Sequential substitutions in a nanobody against a DUF3791 domain-containing protein

The target was a DUF3791 domain-containing protein from Lentisphaerota, and the sequence used may be a single domain of it.

Target sequence: MEKKTESEEKLLFTSFCIEEYKAQHGLTGEDVVKLFEKYGVTDYLMAGFDVLHTLGRKMILADIDKFIETRRRKK

Starting nanobody, numbered sequentially along the chain rather than by an antibody scheme: QVQLVESGGALVQPGGSLRLSCAASGFIPGPSQMRWYRQAPGKEREWVAGMIVSLDFKSYEDSVKGRFTISRDDARNTVYLQMNSLKPEDTAVYYCNVLSDGDYWGQGTQVTVSS

Both the structures and the changes in binding described here were computed by a model that scores predicted interfaces; none was measured.

The first mutant was made directly from the starting nanobody, which served as the first parent sequence, and carried serine in place of Arg35 and leucine in place of Ser59. After these two mutations, the binder was predicted to hold the target far more loosely than the parent sequence did, and the parent was kept. Arg35, in CDR1, had used its side chain to hydrogen-bond to the backbone of the target's Ala47 and had also lain against the target's Val51. Ser59, in CDR2, had hydrogen-bonded to the target's Thr54. The model could not place either new side chain reliably, so no replacement contacts can be described. Leucine cannot form a side-chain hydrogen bond and serine is much shorter than arginine, which may account for the loss, but the two mutations were not separated.

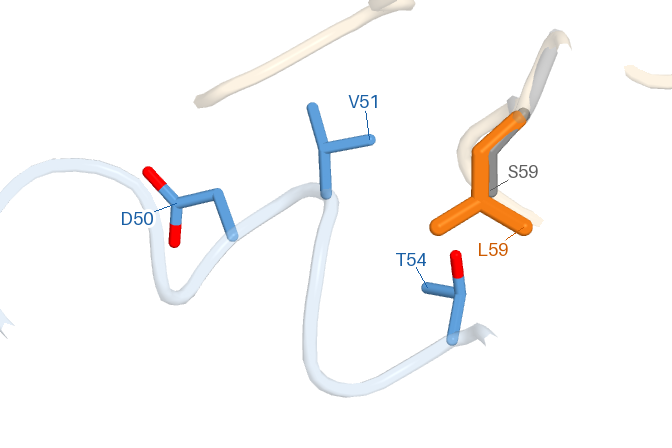
Close-up of leucine in place of Ser59, laid onto the earlier design's pose, with the old side chain in gray, the new one in orange and the target's Asp50, Val51 and Thr54 in blue. Here and below, any dashes link polar atoms that lie close in one sampled model; the text counts only contacts that most of the models share.

The second mutant carried aspartate in place of Arg35 as its only change. With this mutation engineered into the binder, the target was predicted to find it a far looser partner, and the parent sequence was retained. The arginine's hydrogen bond to the backbone of the target's Ala47 and its contact with Val51 were again at stake, and the new side chain could not be positioned with any certainty. Aspartate is shorter than arginine and carries the opposite charge, so it was probably unable to stand in for it.

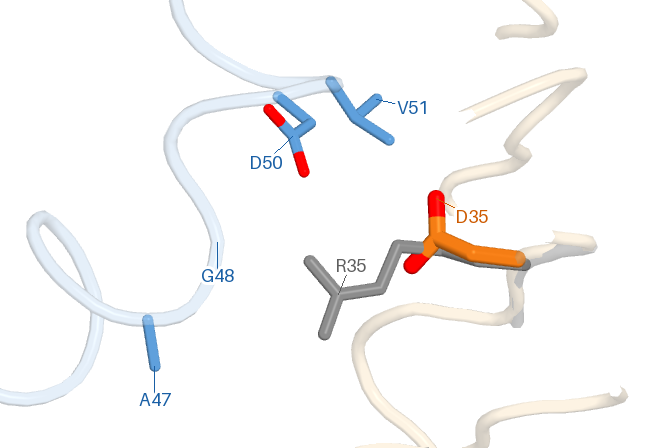
Close-up of aspartate in place of Arg35, laid onto the earlier design's pose, with the target's Ala47, Gly48, Asp50 and Val51.

The third mutant combined phenylalanine in place of Leu99 with tyrosine in place of Ser100, both in CDR3. In summary, the pair was a large predicted setback, and it was not carried forward. In the parent sequence, Leu99 had rested against the target's Tyr44 and Ala47, whereas Ser100 had made only marginal contact with the target's Arg71. The predicted positions of the two aromatic residues were too uncertain to interpret. Both are considerably larger than the residues they replaced, and a lack of room is a plausible reason, although the result cannot be assigned to either one.

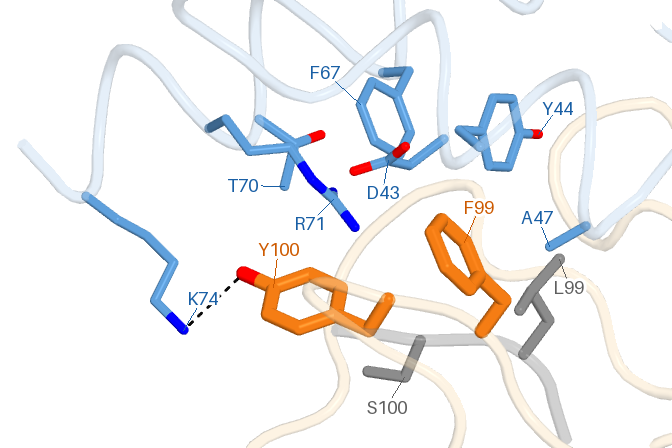
Close-up of phenylalanine in place of Leu99 and tyrosine in place of Ser100, with the target's Asp43, Tyr44, Ala47, Phe67, Thr70, Arg71 and Lys74.

The fourth mutant returned to CDR1, with isoleucine in place of Arg35. The complex formed by the target and this mutant was predicted to be looser than with the parent sequence, which therefore stayed in place. Here the new side chain could be followed: isoleucine only grazed the target's Ala47 and Val51, and the hydrogen bond to the backbone of Ala47 was gone. Elsewhere, the binder's Ile52 gained a contact with the target's Leu52, while the binder's Phe57 lost one with the target's Met59. Isoleucine is hydrophobic and has no hydrogen-bonding group in its side chain, so the missing polar contact probably contributed to the loss.

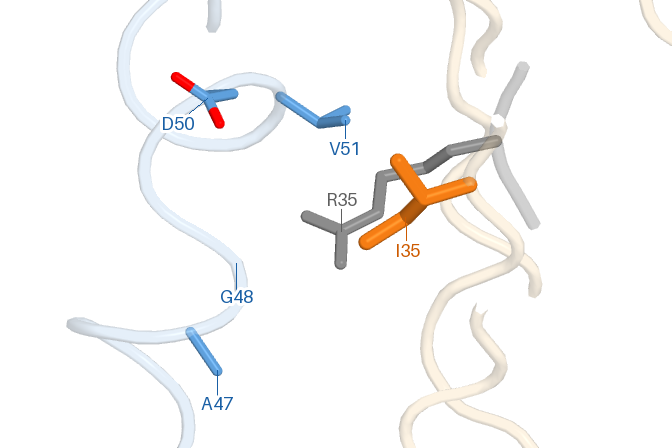
Close-up of isoleucine in place of Arg35, with the target's Ala47, Gly48, Asp50 and Val51.

The fifth mutant paired phenylalanine in place of Pro29, in CDR1, with glutamate in place of Asp103, in CDR3. After these mutations, the binder was predicted to hold the target more tightly than the parent sequence did, and the double mutant became the new parent. Pro29 had made only slight contact with the target's Lys74; Phe29 lay against both Thr70 and Lys74. Asp103 had shown no steady contact with the target, and Glu103 made only a faint one with Ala47. The larger aromatic surface of Phe29 is a plausible source of the gain, but the mutations were made together and the contribution of Glu103 remains open.

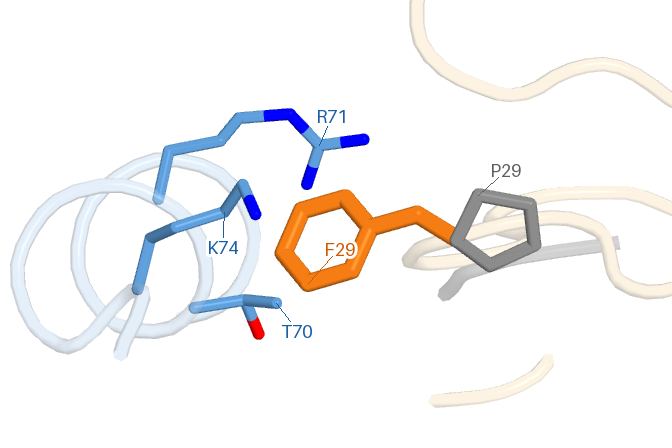
Close-up of phenylalanine in place of Pro29, with the target's Thr70, Arg71 and Lys74.

The sixth mutant, built on that new parent sequence, carried tyrosine in place of Arg35 and histidine in place of Leu99. With both mutations engineered in, the target was predicted to find the binder a far looser partner, and neither was kept. The parent had relied on Arg35 for a hydrogen bond to the backbone of the target's Ala47, and on Leu99 for hydrophobic contact with Tyr44 and Ala47. Neither replacement had a dependable predicted position. Histidine is more polar than leucine and tyrosine lacks arginine's charge, so both original roles may have been weakened; the data do not show which mattered more.

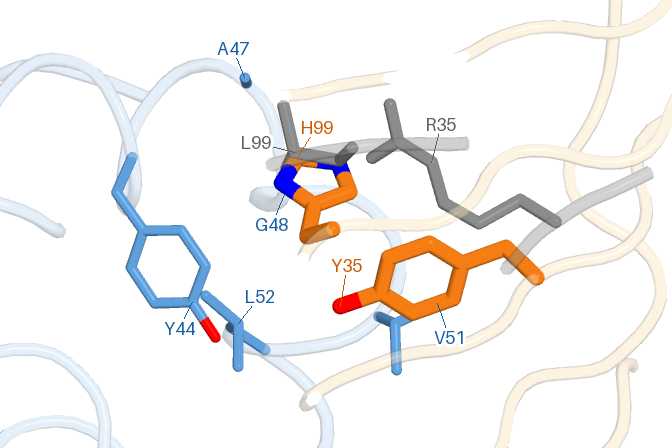
Close-up of tyrosine in place of Arg35 and histidine in place of Leu99, with the target's Tyr44, Ala47, Gly48, Val51 and Leu52.

The seventh mutant placed asparagine at two positions in CDR2, in place of Ile52 and in place of Leu55. In summary, this was a large predicted setback, and the parent sequence was unchanged. Ile52 had contacted the target's Val51, Leu55 and Asp63; Asn52 kept only Asp63, now through a hydrogen bond. The binder's Leu55 had touched Met59 and Asp63, and Asn55 retained Met59 alone. Phe57 gained contact with Thr54, but Gln33 lost both its hydrogen bond to and its packing against Tyr44, and Ser54 moved away from Lys66. Replacing two hydrophobic side chains with polar ones probably cost more than the new hydrogen bond returned.

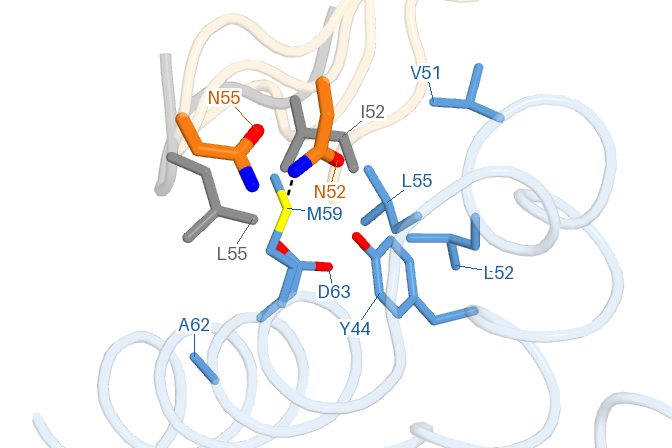
Close-up of asparagine in place of Ile52 and of Leu55, with the target's Tyr44, Val51, Leu52, Leu55, Met59, Ala62 and Asp63.

The eighth mutant carried leucine in place of Ile52 alone. The complex formed by the target and this mutant was predicted to be tighter than with the parent sequence, and Leu52 was carried forward. The new side chain met the same three target residues as the old one: Val51, Leu55 and Asp63. The binder's Leu55 gained contact with the target's Ala62, while Ser54 lost its hydrogen bond to Asp63. Leucine and isoleucine have the same size and polarity and differ only in shape, and the listed contacts do not clearly explain the improvement.

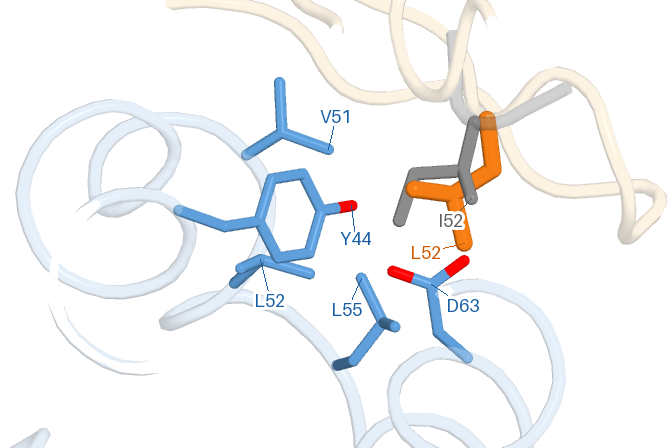
Close-up of leucine in place of Ile52, with the target's Tyr44, Val51, Leu52, Leu55 and Asp63.

The ninth mutant carried isoleucine in place of Ser32, in CDR1. After this mutation, the binder was predicted to hold the target more loosely than the parent sequence did, and it was set aside. Both serine and isoleucine sat against the target's Tyr44 and Phe67, so the direct contacts were preserved. The losses lay beside them: the backbone of Gly30 no longer hydrogen-bonded to the target's Arg71, and Gln33 gave up its hydrogen bond to and contact with Tyr44. The bulkier isoleucine may have disturbed these neighbors.

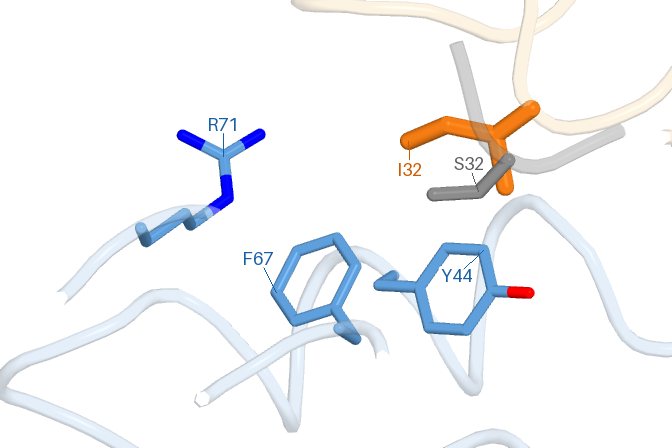
Close-up of isoleucine in place of Ser32, with the target's Tyr44, Phe67 and Arg71.

The tenth mutant carried leucine in place of Phe57, in CDR2. With this mutation engineered in, the target was predicted to find the binder an essentially unchanged partner, so the parent sequence was kept. Phe57 had touched the target's Val51, Thr54, Leu55 and Met59, whereas Leu57 reached only Met59. Tyr37 gained contact with the target's Asp50 and the binder's Leu52 with the target's Leu52, although the binder's Leu55 lost Met59. The gains elsewhere may have offset the smaller side chain's narrower reach.

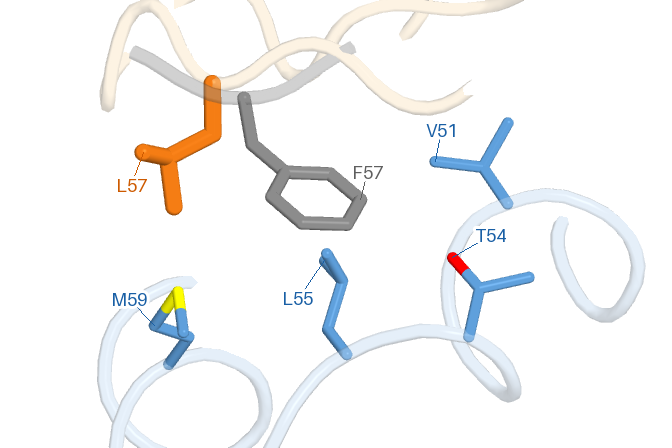
Close-up of leucine in place of Phe57, with the target's Val51, Thr54, Leu55 and Met59.

The eleventh mutant combined glycine in place of Leu52 with lysine in place of Phe57. In summary, the pair was a large predicted setback, and the parent sequence remained. Leu52 had contacted the target's Val51, Leu55 and Asp63, and Phe57 had covered Val51, Thr54, Leu55 and Met59. No trustworthy placement was obtained for either new residue. Glycine has no side chain to fill a hydrophobic contact, and lysine brings a charge to a largely hydrophobic patch; either change, or both, could underlie the loss.

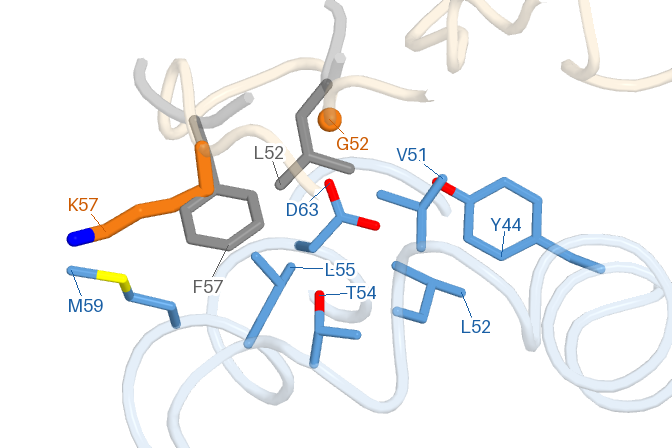
Close-up of lysine in place of Phe57 and glycine in place of Leu52, with the target's Tyr44, Val51, Leu52, Thr54, Leu55, Met59 and Asp63.

The twelfth mutant carried arginine in place of Ser32. The complex formed by the target and this mutant was predicted to be far looser than with the parent sequence, and the mutation was dropped. On contacts alone this is surprising: Arg32 kept Tyr44 and Phe67, added Lys66, and formed both a salt bridge with Asp63 and a hydrogen bond to that residue's backbone. However, the backbone hydrogen bond from Gly30 to Arg71 disappeared, and Gln33 no longer lay against Tyr44. As with isoleucine, a larger side chain at this position may have displaced its neighbors.

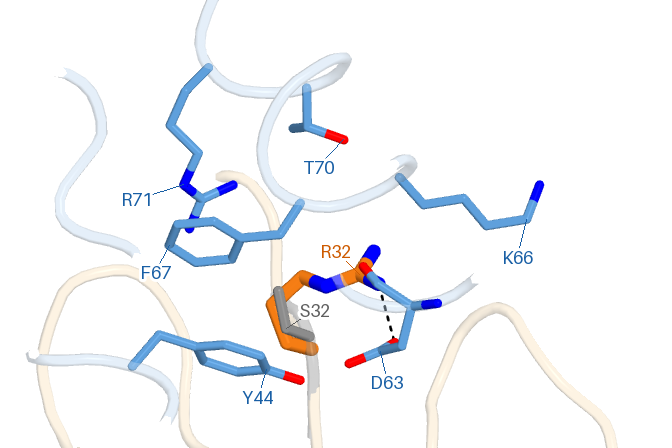
Close-up of arginine in place of Ser32, with the target's Tyr44, Asp63, Lys66, Phe67, Thr70 and Arg71.

The thirteenth mutant carried three mutations: valine in place of Pro31 and leucine in place of Met34, both in CDR1, and histidine in place of Phe57. After these mutations, the binder was predicted to hold the target more tightly than the parent sequence did, and all three were carried forward. Positions 31 and 34 had no steady target contact before or after. His57 kept only Met59 of the four residues Phe57 had touched, while Tyr37 gained Asp50 and Leu52 gained Met59. These modest shifts do not account convincingly for the gain, which cannot be credited to any one of the three.

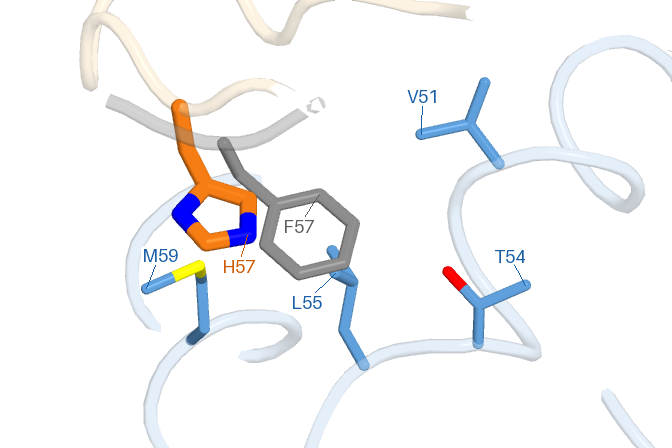
Close-up of histidine in place of Phe57, with the target's Val51, Thr54, Leu55 and Met59.

The fourteenth mutant carried valine in place of Ser32 and glutamate in place of Leu99. With both mutations engineered in, the target was predicted to find the binder a far looser partner, and the parent sequence was retained. Ser32 had contacted the target's Tyr44 and Phe67, and Leu99 had contacted Tyr44 and Ala47. The model gave no clear position for either replacement. A negative charge where hydrophobic leucine had been is a likely contributor, though the effect of valine was not isolated.

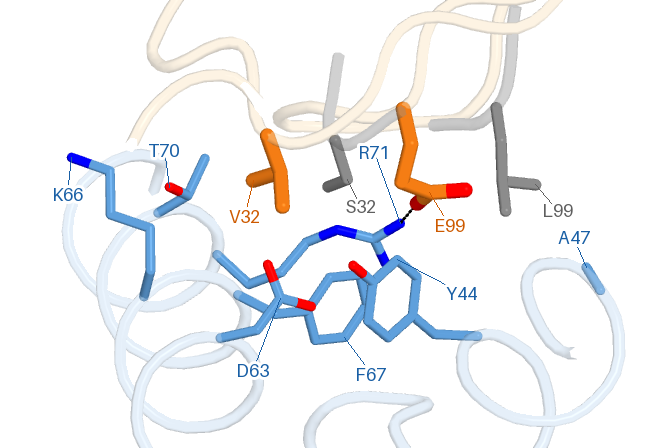
Close-up of valine in place of Ser32 and glutamate in place of Leu99, with the target's Tyr44, Ala47, Asp63, Lys66, Phe67, Thr70 and Arg71.

The fifteenth mutant carried asparagine in place of Gly30, in CDR1. In summary, the predicted change was neutral, and the parent sequence stayed. The backbone hydrogen bond to the target's Arg71 was preserved, and Asn30 added contact with Thr70. In exchange, Phe29 lost Thr70 and Lys74, and Ser32 lost Phe67. The new contact may simply have replaced those given up nearby.

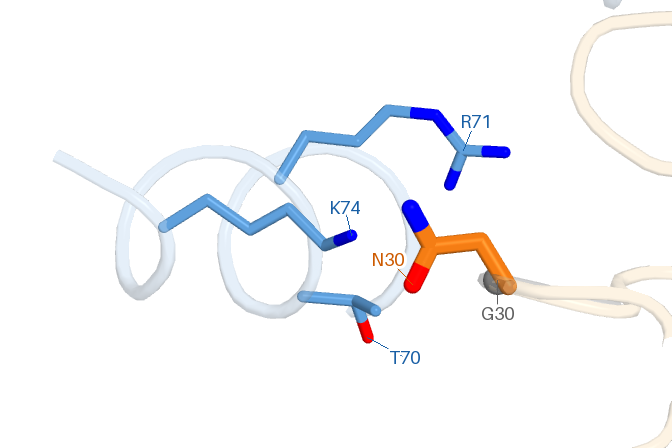
Close-up of asparagine in place of Gly30, with the target's Thr70, Arg71 and Lys74.

The sixteenth mutant carried arginine in place of Gly30. The complex formed by the target and this mutant was predicted to be no different from that with the parent sequence, which was kept. Arg30 lay along the target's Thr70 and Arg71, but the backbone hydrogen bond to Arg71 was lost, as was the contact between Phe29 and Thr70. The added surface was probably offset by bringing two positive charges close together.

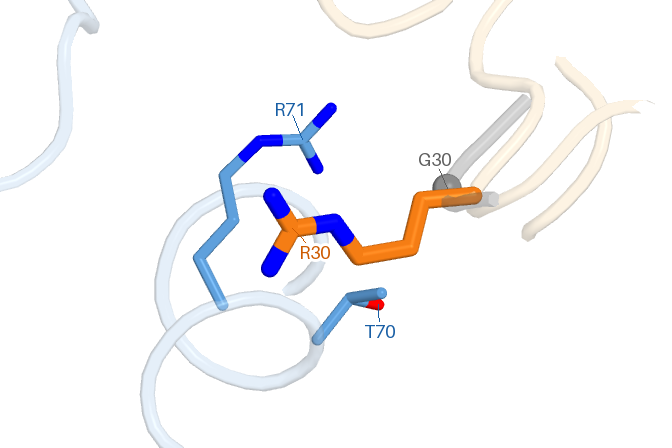
Close-up of arginine in place of Gly30, with the target's Thr70 and Arg71.

The seventeenth mutant carried tryptophan in place of Phe29. After this mutation, the binder was predicted to hold the target about as tightly as the parent sequence did, and Phe29 was retained. Tryptophan kept the contacts with the target's Thr70 and Lys74 and added one with Arg71. Both residues are large and aromatic, so they probably serve this part of the target similarly; the extra contact brought no predicted benefit.

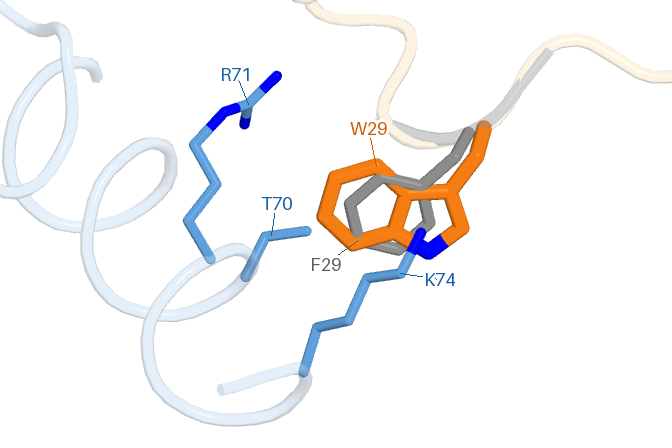
Close-up of tryptophan in place of Phe29, with the target's Thr70, Arg71 and Lys74.

The eighteenth mutant carried alanine in place of Gln33, leucine in place of Ser54 and glycine in place of Leu99. With all three engineered in, the target was predicted to find the binder a far looser partner, and none was adopted. Gln33 had hydrogen-bonded to the target's Tyr44 and to the backbone of Gly48, Ser54 had touched Lys66, and Leu99 had covered Tyr44 and Ala47. None of the new residues could be located reliably. Alanine cannot make glutamine's side-chain hydrogen bonds and glycine offers no hydrophobic side chain, so several contacts were probably lost at once.

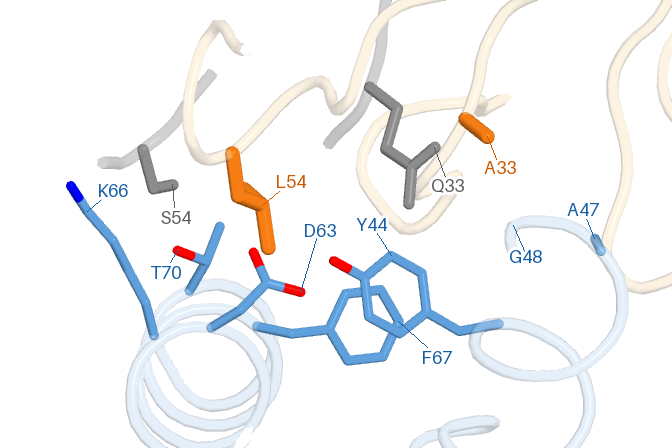
Close-up of alanine in place of Gln33 and leucine in place of Ser54, with the target's Tyr44, Ala47, Gly48, Asp63, Lys66, Phe67 and Thr70.

The best design overall was therefore the thirteenth mutant, which carried Phe29, Val31, Leu34, Leu52, His57 and Glu103 and was predicted to bind far better than the starting nanobody.

Best nanobody sequence: QVQLVESGGALVQPGGSLRLSCAASGFIFGVSQLRWYRQAPGKEREWVAGMLVSLDHKSYEDSVKGRFTISRDDARNTVYLQMNSLKPEDTAVYYCNVLSDGEYWGQGTQVTVSS

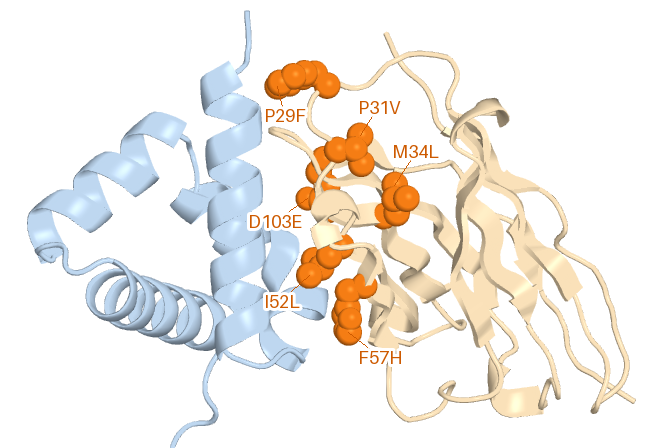
The whole complex of the target, in pale blue, and the best nanobody, in pale orange, with the side chains that differ from the starting nanobody shown as orange spheres.

Taken together, the predictions favored a binder that matches a hydrophobic strip on the target, around Val51, Leu55 and Met59, while meeting the polar groups around it. Arg35 was the clearest requirement: aspartate and isoleucine each failed alone, and serine and tyrosine failed in combinations, which fits a need for its hydrogen bond to the backbone of Ala47. Position 32 favored a small serine, since isoleucine and arginine both lost on their own even while keeping its direct contacts. Position 52 favored leucine over isoleucine, and the polar or absent side chains tried there failed in pairs. Leu99 appeared to need to stay hydrophobic and of moderate size, and Gln33 and the binder's Leu55 also seemed worth keeping, but these three were tested only alongside other mutations. At position 29 a large aromatic residue was favored, with phenylalanine and tryptophan equivalent, while position 30 tolerated glycine, asparagine and arginine alike. Position 57 accepted phenylalanine or leucine, and histidine within an improved triple mutant; lysine appeared only in a failed pair. For this target, the predictions advise against giving up Arg35, enlarging Ser32, or placing charge at position 99, the last with the reservation that it was never tested alone.